# Shaping a nanobody against alpha-amylase

The target is a vertebrate alpha-amylase, a starch-digesting enzyme, apparently represented here by a single domain. Its site is a set of strands, largely hydrophobic, bordered by loops that carry polar and charged side chains.

Target sequence: MVSLFQTGDNGSNQVAFGRGNRGFIIINNDDWALSSTLQTGLPAGTYCDVISGDKVNGNCTGLKVNVGSDGKAHFCISNSAEDPFIAIHADSKL

Starting nanobody: DVQLQASGGGSVQAGGSLRLSCVASQNIGGFLAEGWYRQVPGSQRERVALIMDDVILYAGSVEGRFTISRDNAKNSIYLQMNNLKPEDSAVYYCRAVRSSNYWGQGTQVTVSS

Backbone model:
Amino acid sequence: MVSLFQTGDNGSNQVAFGRGNRGFIIINNDDWALSSTLQTGLPAGTYCDVISGDKVNGNCTGLKVNVGSDGKAHFCISNSAEDPFIAIHADSKL
Amino acid sequence: DVQLQASGGGSVQAGGSLRLSCVASQNIGGFLAEGWYRQVPGSQRERVALIMDDVILYAGSVEGRFTISRDNAKNSIYLQMNNLKPEDSAVYYCRAVRSSNYWGQGTQVTVSS
């Protein structure tokens, strides 16, 4: 599953990529904030964002991402973030 | 755990070329992203090039001059840098993302005018 967003006048974009039921990554490469609900292709559950932190002792040290029973999750990524990614992986699920 | 080893840096005159290599200790199949970043002392690391499956993103300042590629059979990620400018001088770091972030140790690129 691959989902791509392209918006803006200068070629900037908000881009996402899925690897079946193993992982999902999204980047805000645009000059406005990303706020979208996207199909991740992952099983329902809570995942640790591997960009902002790690899964440690059953907890996330960074952001959490909730994937619903429909496989969708909501993503917010500021355009001013130093590292404007969120990435989740099957091995970072709580 | 995945270890990344970056190489290929060096000194070159403006207009010259260098090719950076990054070798992973494990198969890079199934990574969510691979890329190159650079950092000048006193500044934060900036993204230079990123591969997300079949999508490649470049920083505007390097587009048309730099080419990122990968060779899954060799567990390697490359950055071909052409028409180098003094402002490209930095330590270049490779990055790979899977269940964690993995970073190389860096390789220095110095471009003299």

Residues are numbered sequentially along each chain, without an antibody numbering scheme. All structures and effects on binding described here come from computation, not from laboratory measurement. Each round makes substitutions in the parent sequence, the best design so far, and is compared with it.

## CDR3 and the loops it meets

Round 1. Binder Ser99 rests against target His89. Is S99V likely to strengthen binding?

Result: No, it is predicted to weaken binding greatly. The model cannot place this variant reliably. Branched valine may be too bulky for the space that serine occupies.

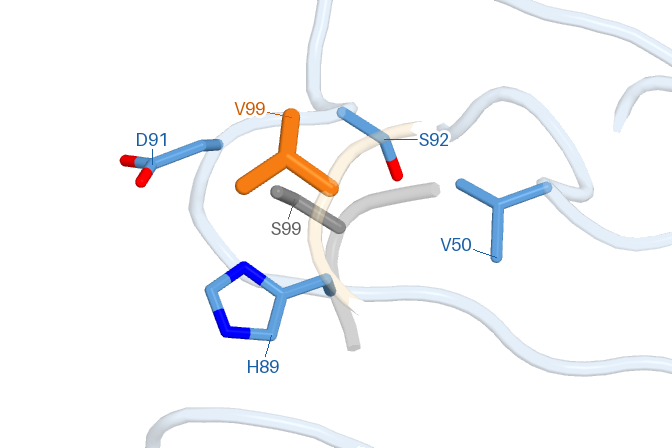
S99V beside target Val50, His89, Asp91 and Ser92, with the old side chain gray, the new one orange and target residues blue. Only one of the repeated predictions is pictured each time, with dashes for its possible hydrogen bonds; the text goes by what most predictions agree on, which may be fewer bonds.

Round 2. S99M replaces the same serine beside target His89. Is its effect on affinity enhancing, neutral or detrimental?

Result: Strongly detrimental, by prediction. Again no dependable binding arrangement emerges. Methionine is flexible and unbranched, so the trouble may be size more generally.

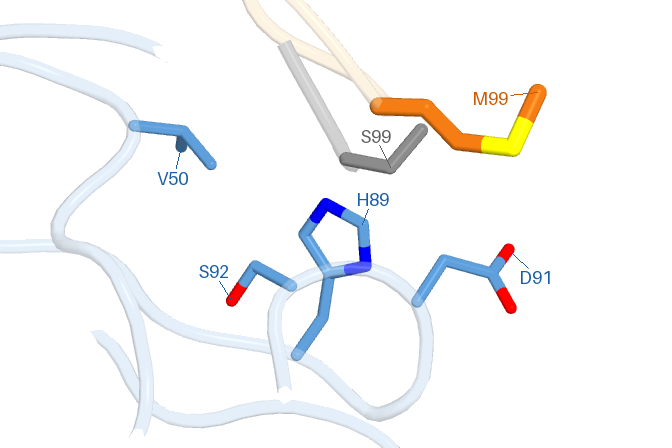
S99M with target Val50, His89, Asp91 and Ser92.

Round 3. Binder Arg95 forms a salt bridge with target Asp83. Is it fair to claim that R95Y makes a better binder?

Result: No, predicted binding is about equal, and the parent sequence stays. Tyrosine gives up the salt bridge and only grazes target Ile51, while the backbone of binder Gly29 gains a hydrogen bond to target Arg19. The charge pair seems replaceable.

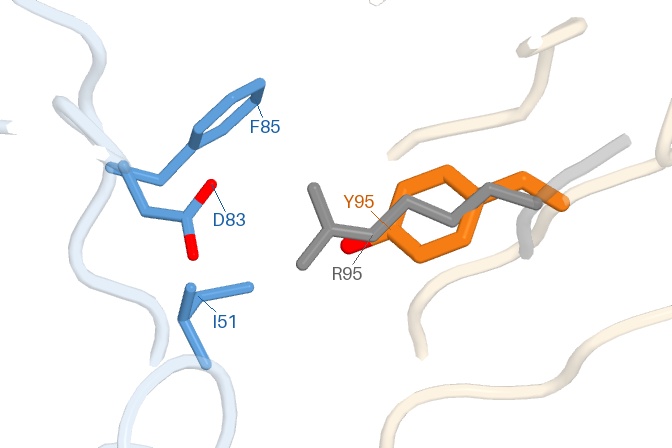
R95Y with target Ile51, Asp83 and Phe85.

## The face of the strands

Round 4. Binder Val55, in CDR2, only brushes target Val15. Is the V55Y version a better binder?

Result: Yes, it is predicted to bind better, and it becomes the parent sequence. Tyr55 lies against target Val15 and hydrogen-bonds to target Asn13, while binder Leu57 shifts from target Ile27 to Asn29. The larger ring probably covers hydrophobic surface that valine can hardly reach.

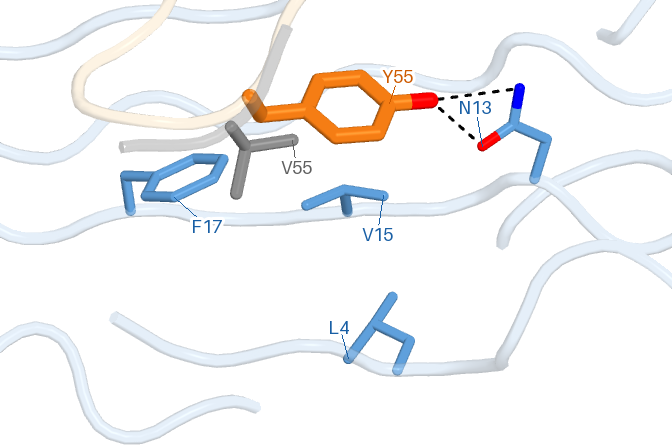
V55Y with target Leu4, Asn13, Val15 and Phe17.

Round 5. Binder Val97 sits against target Ile51. Is V97F a gain or a loss for binding?

Result: A predicted loss, so valine stays. Phenylalanine keeps the contact with target Ile51 and also reaches Phe85. Added contact does not explain a loss, though the ring may fit awkwardly here.

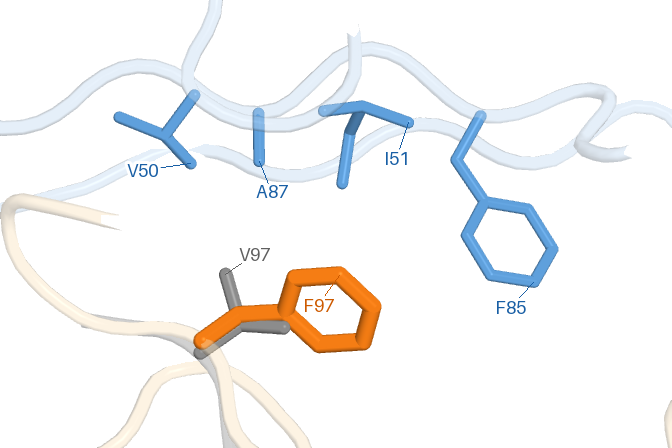
V97F with target Val50, Ile51, Phe85 and Ala87.

Round 6. Binder Ala33, in CDR1, scarcely reaches target Ile25. Is A33L harmful or helpful to the complex?

Result: Helpful in the model, and it joins V55Y in the parent sequence. Leu33 nestles against target Ile25 and Phe85, plausibly filling a hydrophobic gap. Binder Asp53 moves from target Phe17 to Met1, and binder Ser100 loses its hydrogen bond to target Asp54.

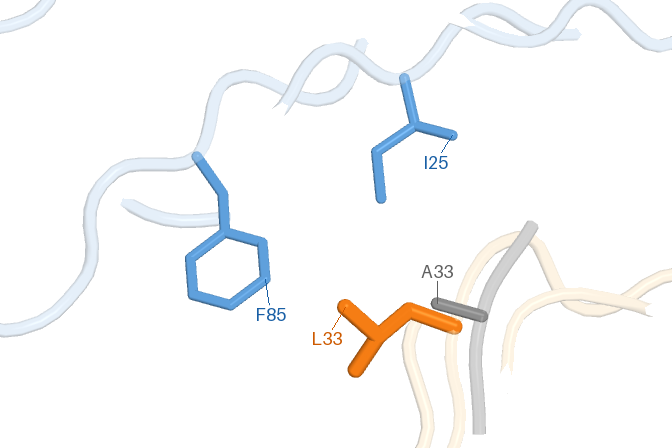
A33L with target Ile25 and Phe85.

Round 7. Binder Leu32 touches target Arg19, Gly23 and Ile25, binder Leu50 touches target Phe85, and binder Tyr55 covers target Val15 and Phe17. Are L32D, L50S and Y55R together likely to strengthen binding?

Result: No, predicted binding is far weaker, and the model finds no trustworthy placement. Polar and charged groups probably make poor partners for this greasy surface, although no single substitution can be blamed.

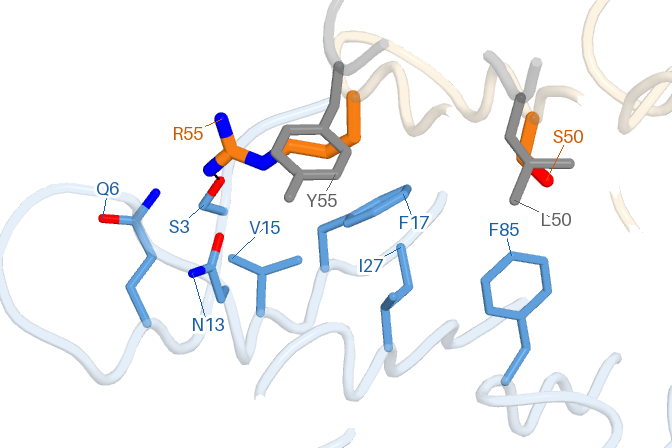
Y55R and L50S with target residues including Asn13, Val15, Phe17, Ile27 and Phe85.

Round 8. Binder Leu32 and Leu50 hold those same contacts, and binder Ser100 skims target Val50 and Asp54. Is combining L32F, L50F and S100G enhancing, neutral or detrimental?

Result: Strongly detrimental to predicted affinity. Both rings keep the leucines' partners, and Phe32 also reaches target His89, while Gly100 only skims target Val50. Binder Arg98 loses target His89, and hydrogen bonds to target Met1 and Ser92 disappear. The rings may displace neighbouring loops, but their effect cannot be separated from glycine's.

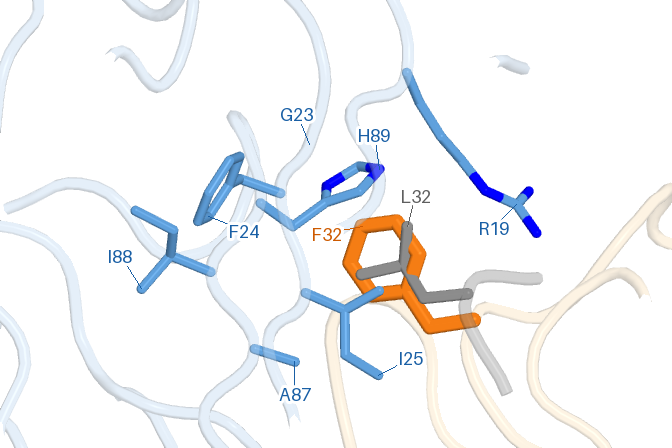
L32F with target residues including Arg19, Gly23, Ile25 and His89.

## The base and tip of CDR3

Round 9. Binder Arg95 still pairs with target Asp83. Does the claim that R95G binds better hold up?

Result: No, it is predicted to bind worse. Glycine makes no lasting target contact. Binder Arg47 takes over the salt bridge, but binder Tyr37 loses its hydrogen bond to target Asp83, and binder Asp53 its salt bridge to target Arg19. Since tyrosine is tolerated here, side-chain bulk or backbone restraint may matter more than charge.

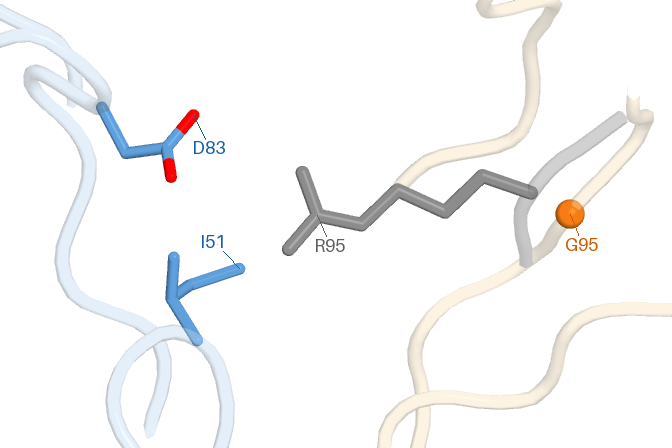
R95G with target Ile51 and Asp83.

Round 10. Binder Arg98 leans on target His89, while binder Ser100 and Asn101 lightly touch target Val50 and Asp54. Is the version with R98D, S100R and N101S a better binder?

Result: Yes, by prediction, and all three enter the parent sequence. Asp98 hydrogen-bonds to target His89, whereas Arg100 and Ser101 remain peripheral. Hydrogen bonds also form from binder Gly30 to target Arg19 and from binder Arg95 to the target Ile51 backbone, though the Arg19 salt bridge and a bond to target Ser92 go. A carboxylate suits histidine, but the credit belongs to the set.

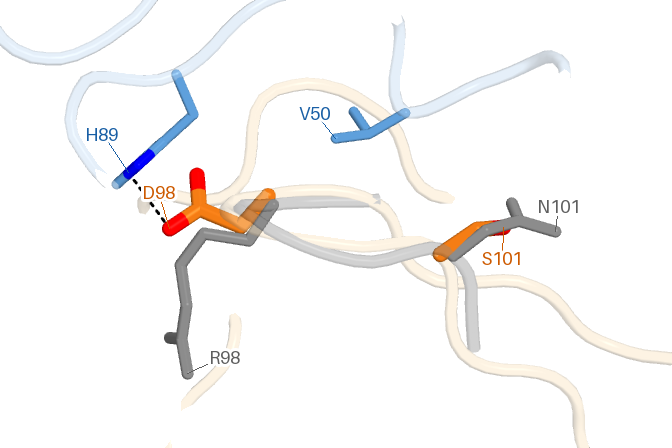
R98D and N101S with target Val50 and His89.

Round 11. Binder Val97 now contacts both Val50 and Ile51 of the target. Is V97I a gain or a loss?

Result: A loss, according to the model. Isoleucine keeps both partners, but binder Leu32 leaves target Ile25, binder Met52 leaves target Phe17, and binder Tyr37 loses its bond to target Asp83. As with phenylalanine, extra volume here may disturb the overall fit.

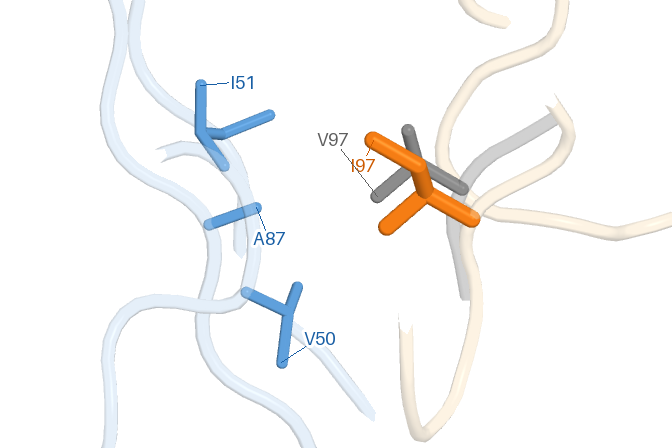
V97I with target Val50, Ile51 and Ala87.

Round 12. Binder Ser99 remains against target His89. Is S99A harmful or helpful?

Result: Neither, as predicted binding is roughly unchanged, and serine is kept. Alanine makes the same contact. This suggests that smallness matters here and the hydroxyl is dispensable.

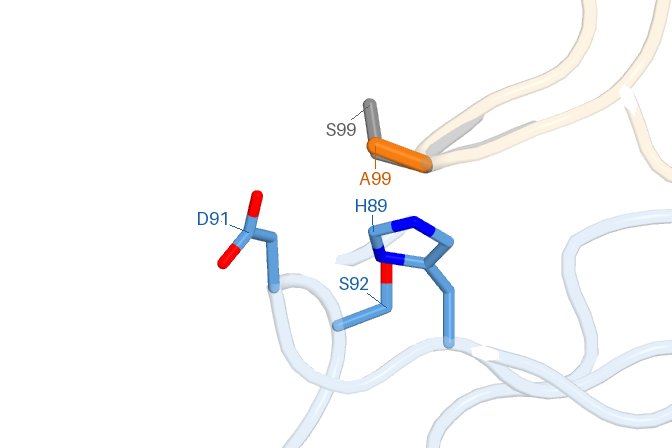
S99A with target His89, Asp91 and Ser92.

## Across the three binding loops

Round 13. Binder Gly29 has no persistent contact with the target. Is G29S likely to strengthen binding?

Result: No, it is predicted to be neutral and is not carried forward. Serine also stays clear of the target, which probably explains the indifference, although binder Leu57 picks up target Phe85.

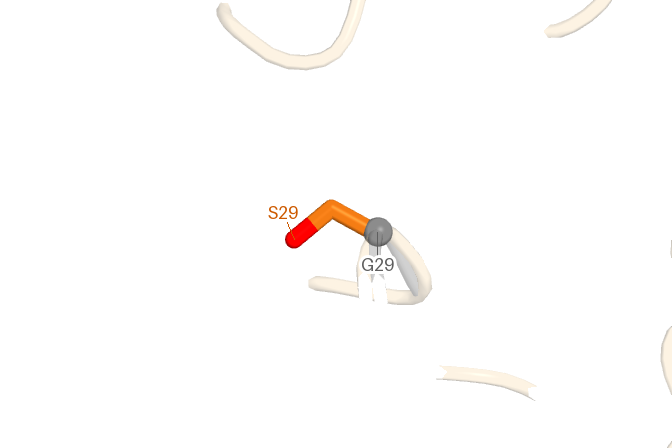
G29S, with no target residue near enough to draw.

Round 14. Binder Met52 spans target Phe17, Ile25 and Ile27, binder Val97 meets target Val50 and Ile51, and binder Ser99 meets target His89. Is combining M52I, V97I and S99A enhancing, neutral or detrimental?

Result: Detrimental, in the prediction. Ile52 keeps methionine's partners, and Ala99 adds target Asp91 and a backbone hydrogen bond to Ser92. Ile97 loses target Ile51, and CDR1 shifts, taking Leu33 off target Ile25. V97I is a plausible cause because it is unfavorable alone, but M52I has no separate test.

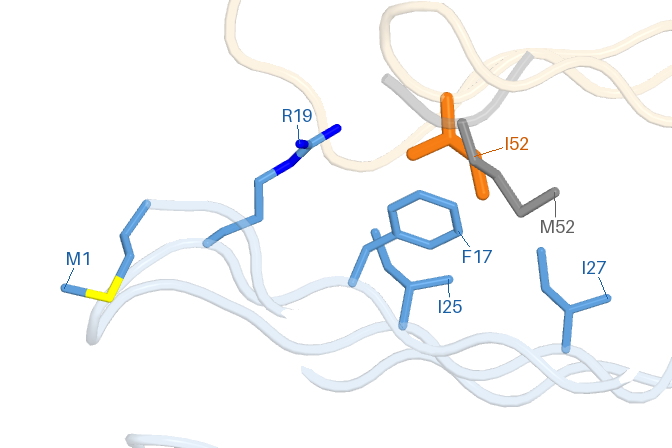
M52I with target Met1, Phe17, Arg19, Ile25 and Ile27.

Round 15. Binder Leu32 lies along target Gly23, Phe24 and Ile25, with binder Leu50 on target Phe85 and binder Ser99 on target His89. Can one claim that L32V, L50F and S99Y together give a better binder?

Result: No, predicted binding is much worse. Val32 touches only target Arg19, Phe50 stays on target Phe85, and Tyr99 extends to target Asp91, its backbone bonding to Ser92. Lost packing at position 32 and bulk at 50 or 99 could each contribute.

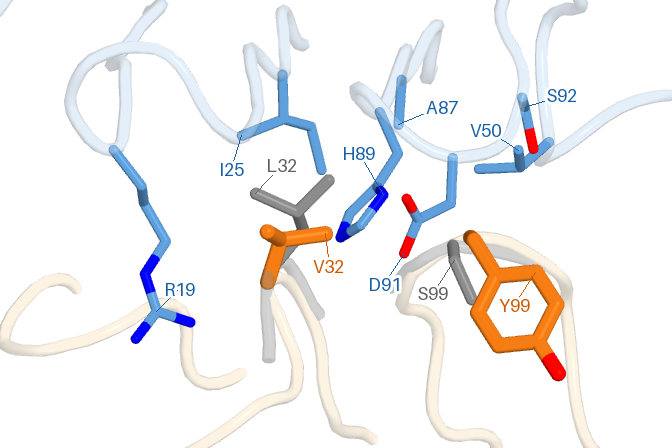
L32V and S99Y with target residues including Arg19, Ile25, His89, Asp91 and Ser92.

Round 16. S99D again changes the binder serine next to target His89. Is this version a better binder?

Result: No, it is predicted to be a poorer one. Asp99 reaches target Arg22, and its backbone hydrogen-bonds to target His89 and Asp91. These additions do not account for the loss, but aspartate may be too large for the position that serine and alanine occupy.

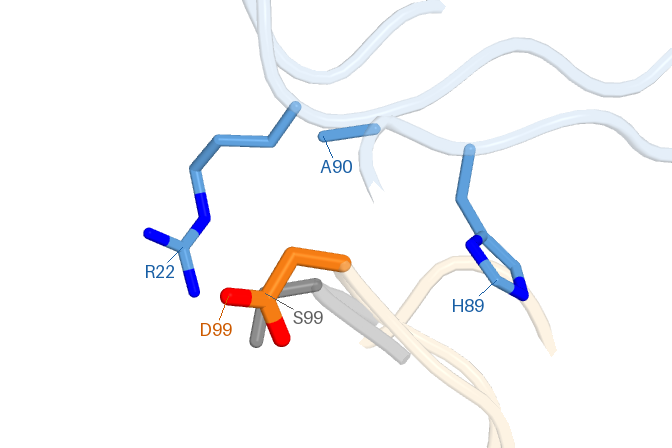
S99D with target Arg22, His89 and Ala90, the old binder laid onto the new pose.

Round 17. Binder Phe31 makes only glancing contact with target Met1 and Arg19. Is F31Y a gain or a loss?

Result: A large predicted loss. Tyrosine holds no steady target contact. Binder Leu33 leaves target Phe85 and binder Tyr37 packs less against target Asp83, although binder Ser101 gains a hydrogen bond to the target Val50 backbone. The contacts hardly explain so large an effect; perhaps Phe31 supports the shape of CDR1.

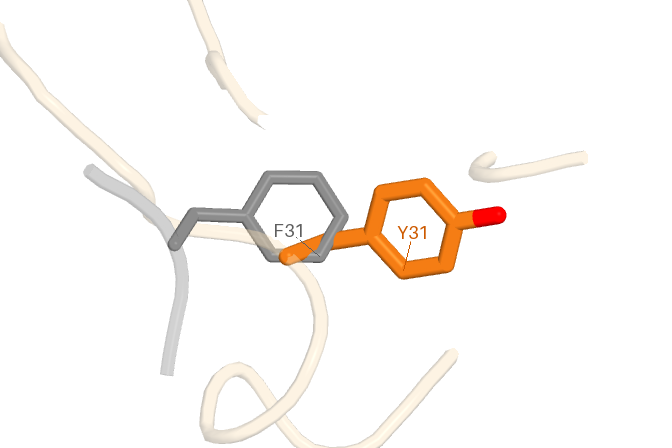
F31Y, with no target residue close enough to show.

Round 18. Binder Met52 covers target Phe17, Ile25 and Ile27. Is M52V harmful or helpful?

Result: Neither, with predicted binding about level, so methionine stays. Valine retains only target Phe17, but binder Tyr55 now reaches target Ile27 and binder Leu32 reaches target Arg19. Neighbours may compensate for the shorter side chain, even as binder Arg47 lets go of target Glu82 and Pro84.

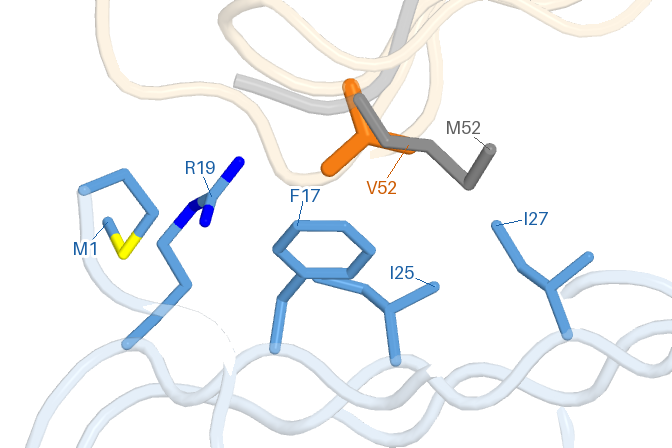
M52V with target Met1, Phe17, Arg19, Ile25 and Ile27.

Round 19. Binder Val97 contacts target Val50 and Ile51, while binder Asp98 hydrogen-bonds to target His89 and binder Ser99 rests against it. Are V97I, D98A and S99A together likely to strengthen binding?

Result: No, they are predicted to weaken it. Ile97 loses target Val50, and Ala98 cannot keep the hydrogen bond, while Ala99 stays on target His89 and gains a backbone bond to Ser92. V97I is unfavorable by itself, so the cost of removing Asp98 remains uncertain.

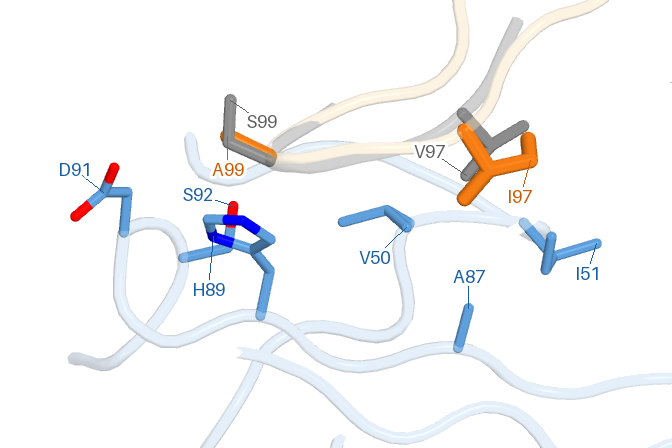
S99A and V97I with target residues including Val50, Ile51, His89 and Ser92.

## The resulting complex

The best design is the one from round 10, carrying A33L, V55Y, R98D, S100R and N101S. It is predicted to bind far better than the starting nanobody, with a confidently modelled interface.

Final sequence: DVQLQASGGGSVQAGGSLRLSCVASQNIGGFLLEGWYRQVPGSQRERVALIMDDYILYAGSVEGRFTISRDNAKNSIYLQMNNLKPEDSAVYYCRAVDSRSYWGQGTQVTVSS

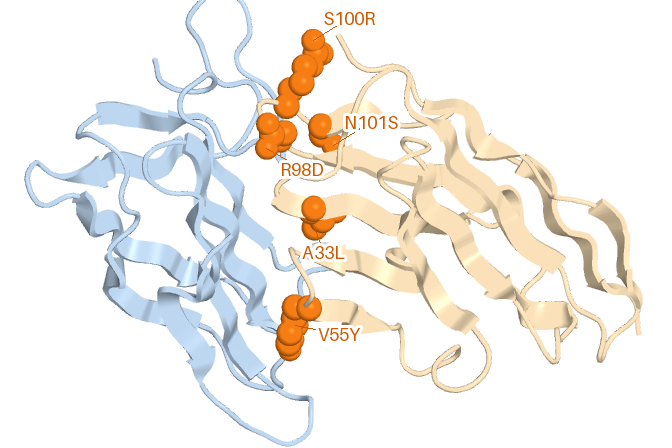
The whole final complex, with the target pale blue, the binder pale orange and side chains that differ from the start as orange spheres.

## What the target wants from a binder

The predictions favor well-fitted hydrophobic cover of the target's strands. Binder Leu33 meets target Ile25 and Phe85, and binder Tyr55 covers target Val15 and Phe17; each improves predicted binding on its own. Binder Leu32, Leu50, Met52 and Leu57 complete this surface, and position 52 also accepts valine.

Around that core, the favored design has polar partners: binder Tyr37 and Arg95 for target Asp83, binder Asp98 for target His89, and binder Arg47, Asp53 and the Gly30 backbone for target Glu82, Met1 and Arg19, respectively. Position 95 tolerates tyrosine but not glycine. Asp98 is supported only in company with Arg100 and Ser101.

The predictions also favor valine at binder position 97, serine or alanine at 99, and phenylalanine at 31. They argue against enlarging 97 or 99, even where that adds contacts, and against making 32, 50 and 55 polar together. Replacing Leu32 and Leu50 fares badly in every combination tried, though neither is tested alone.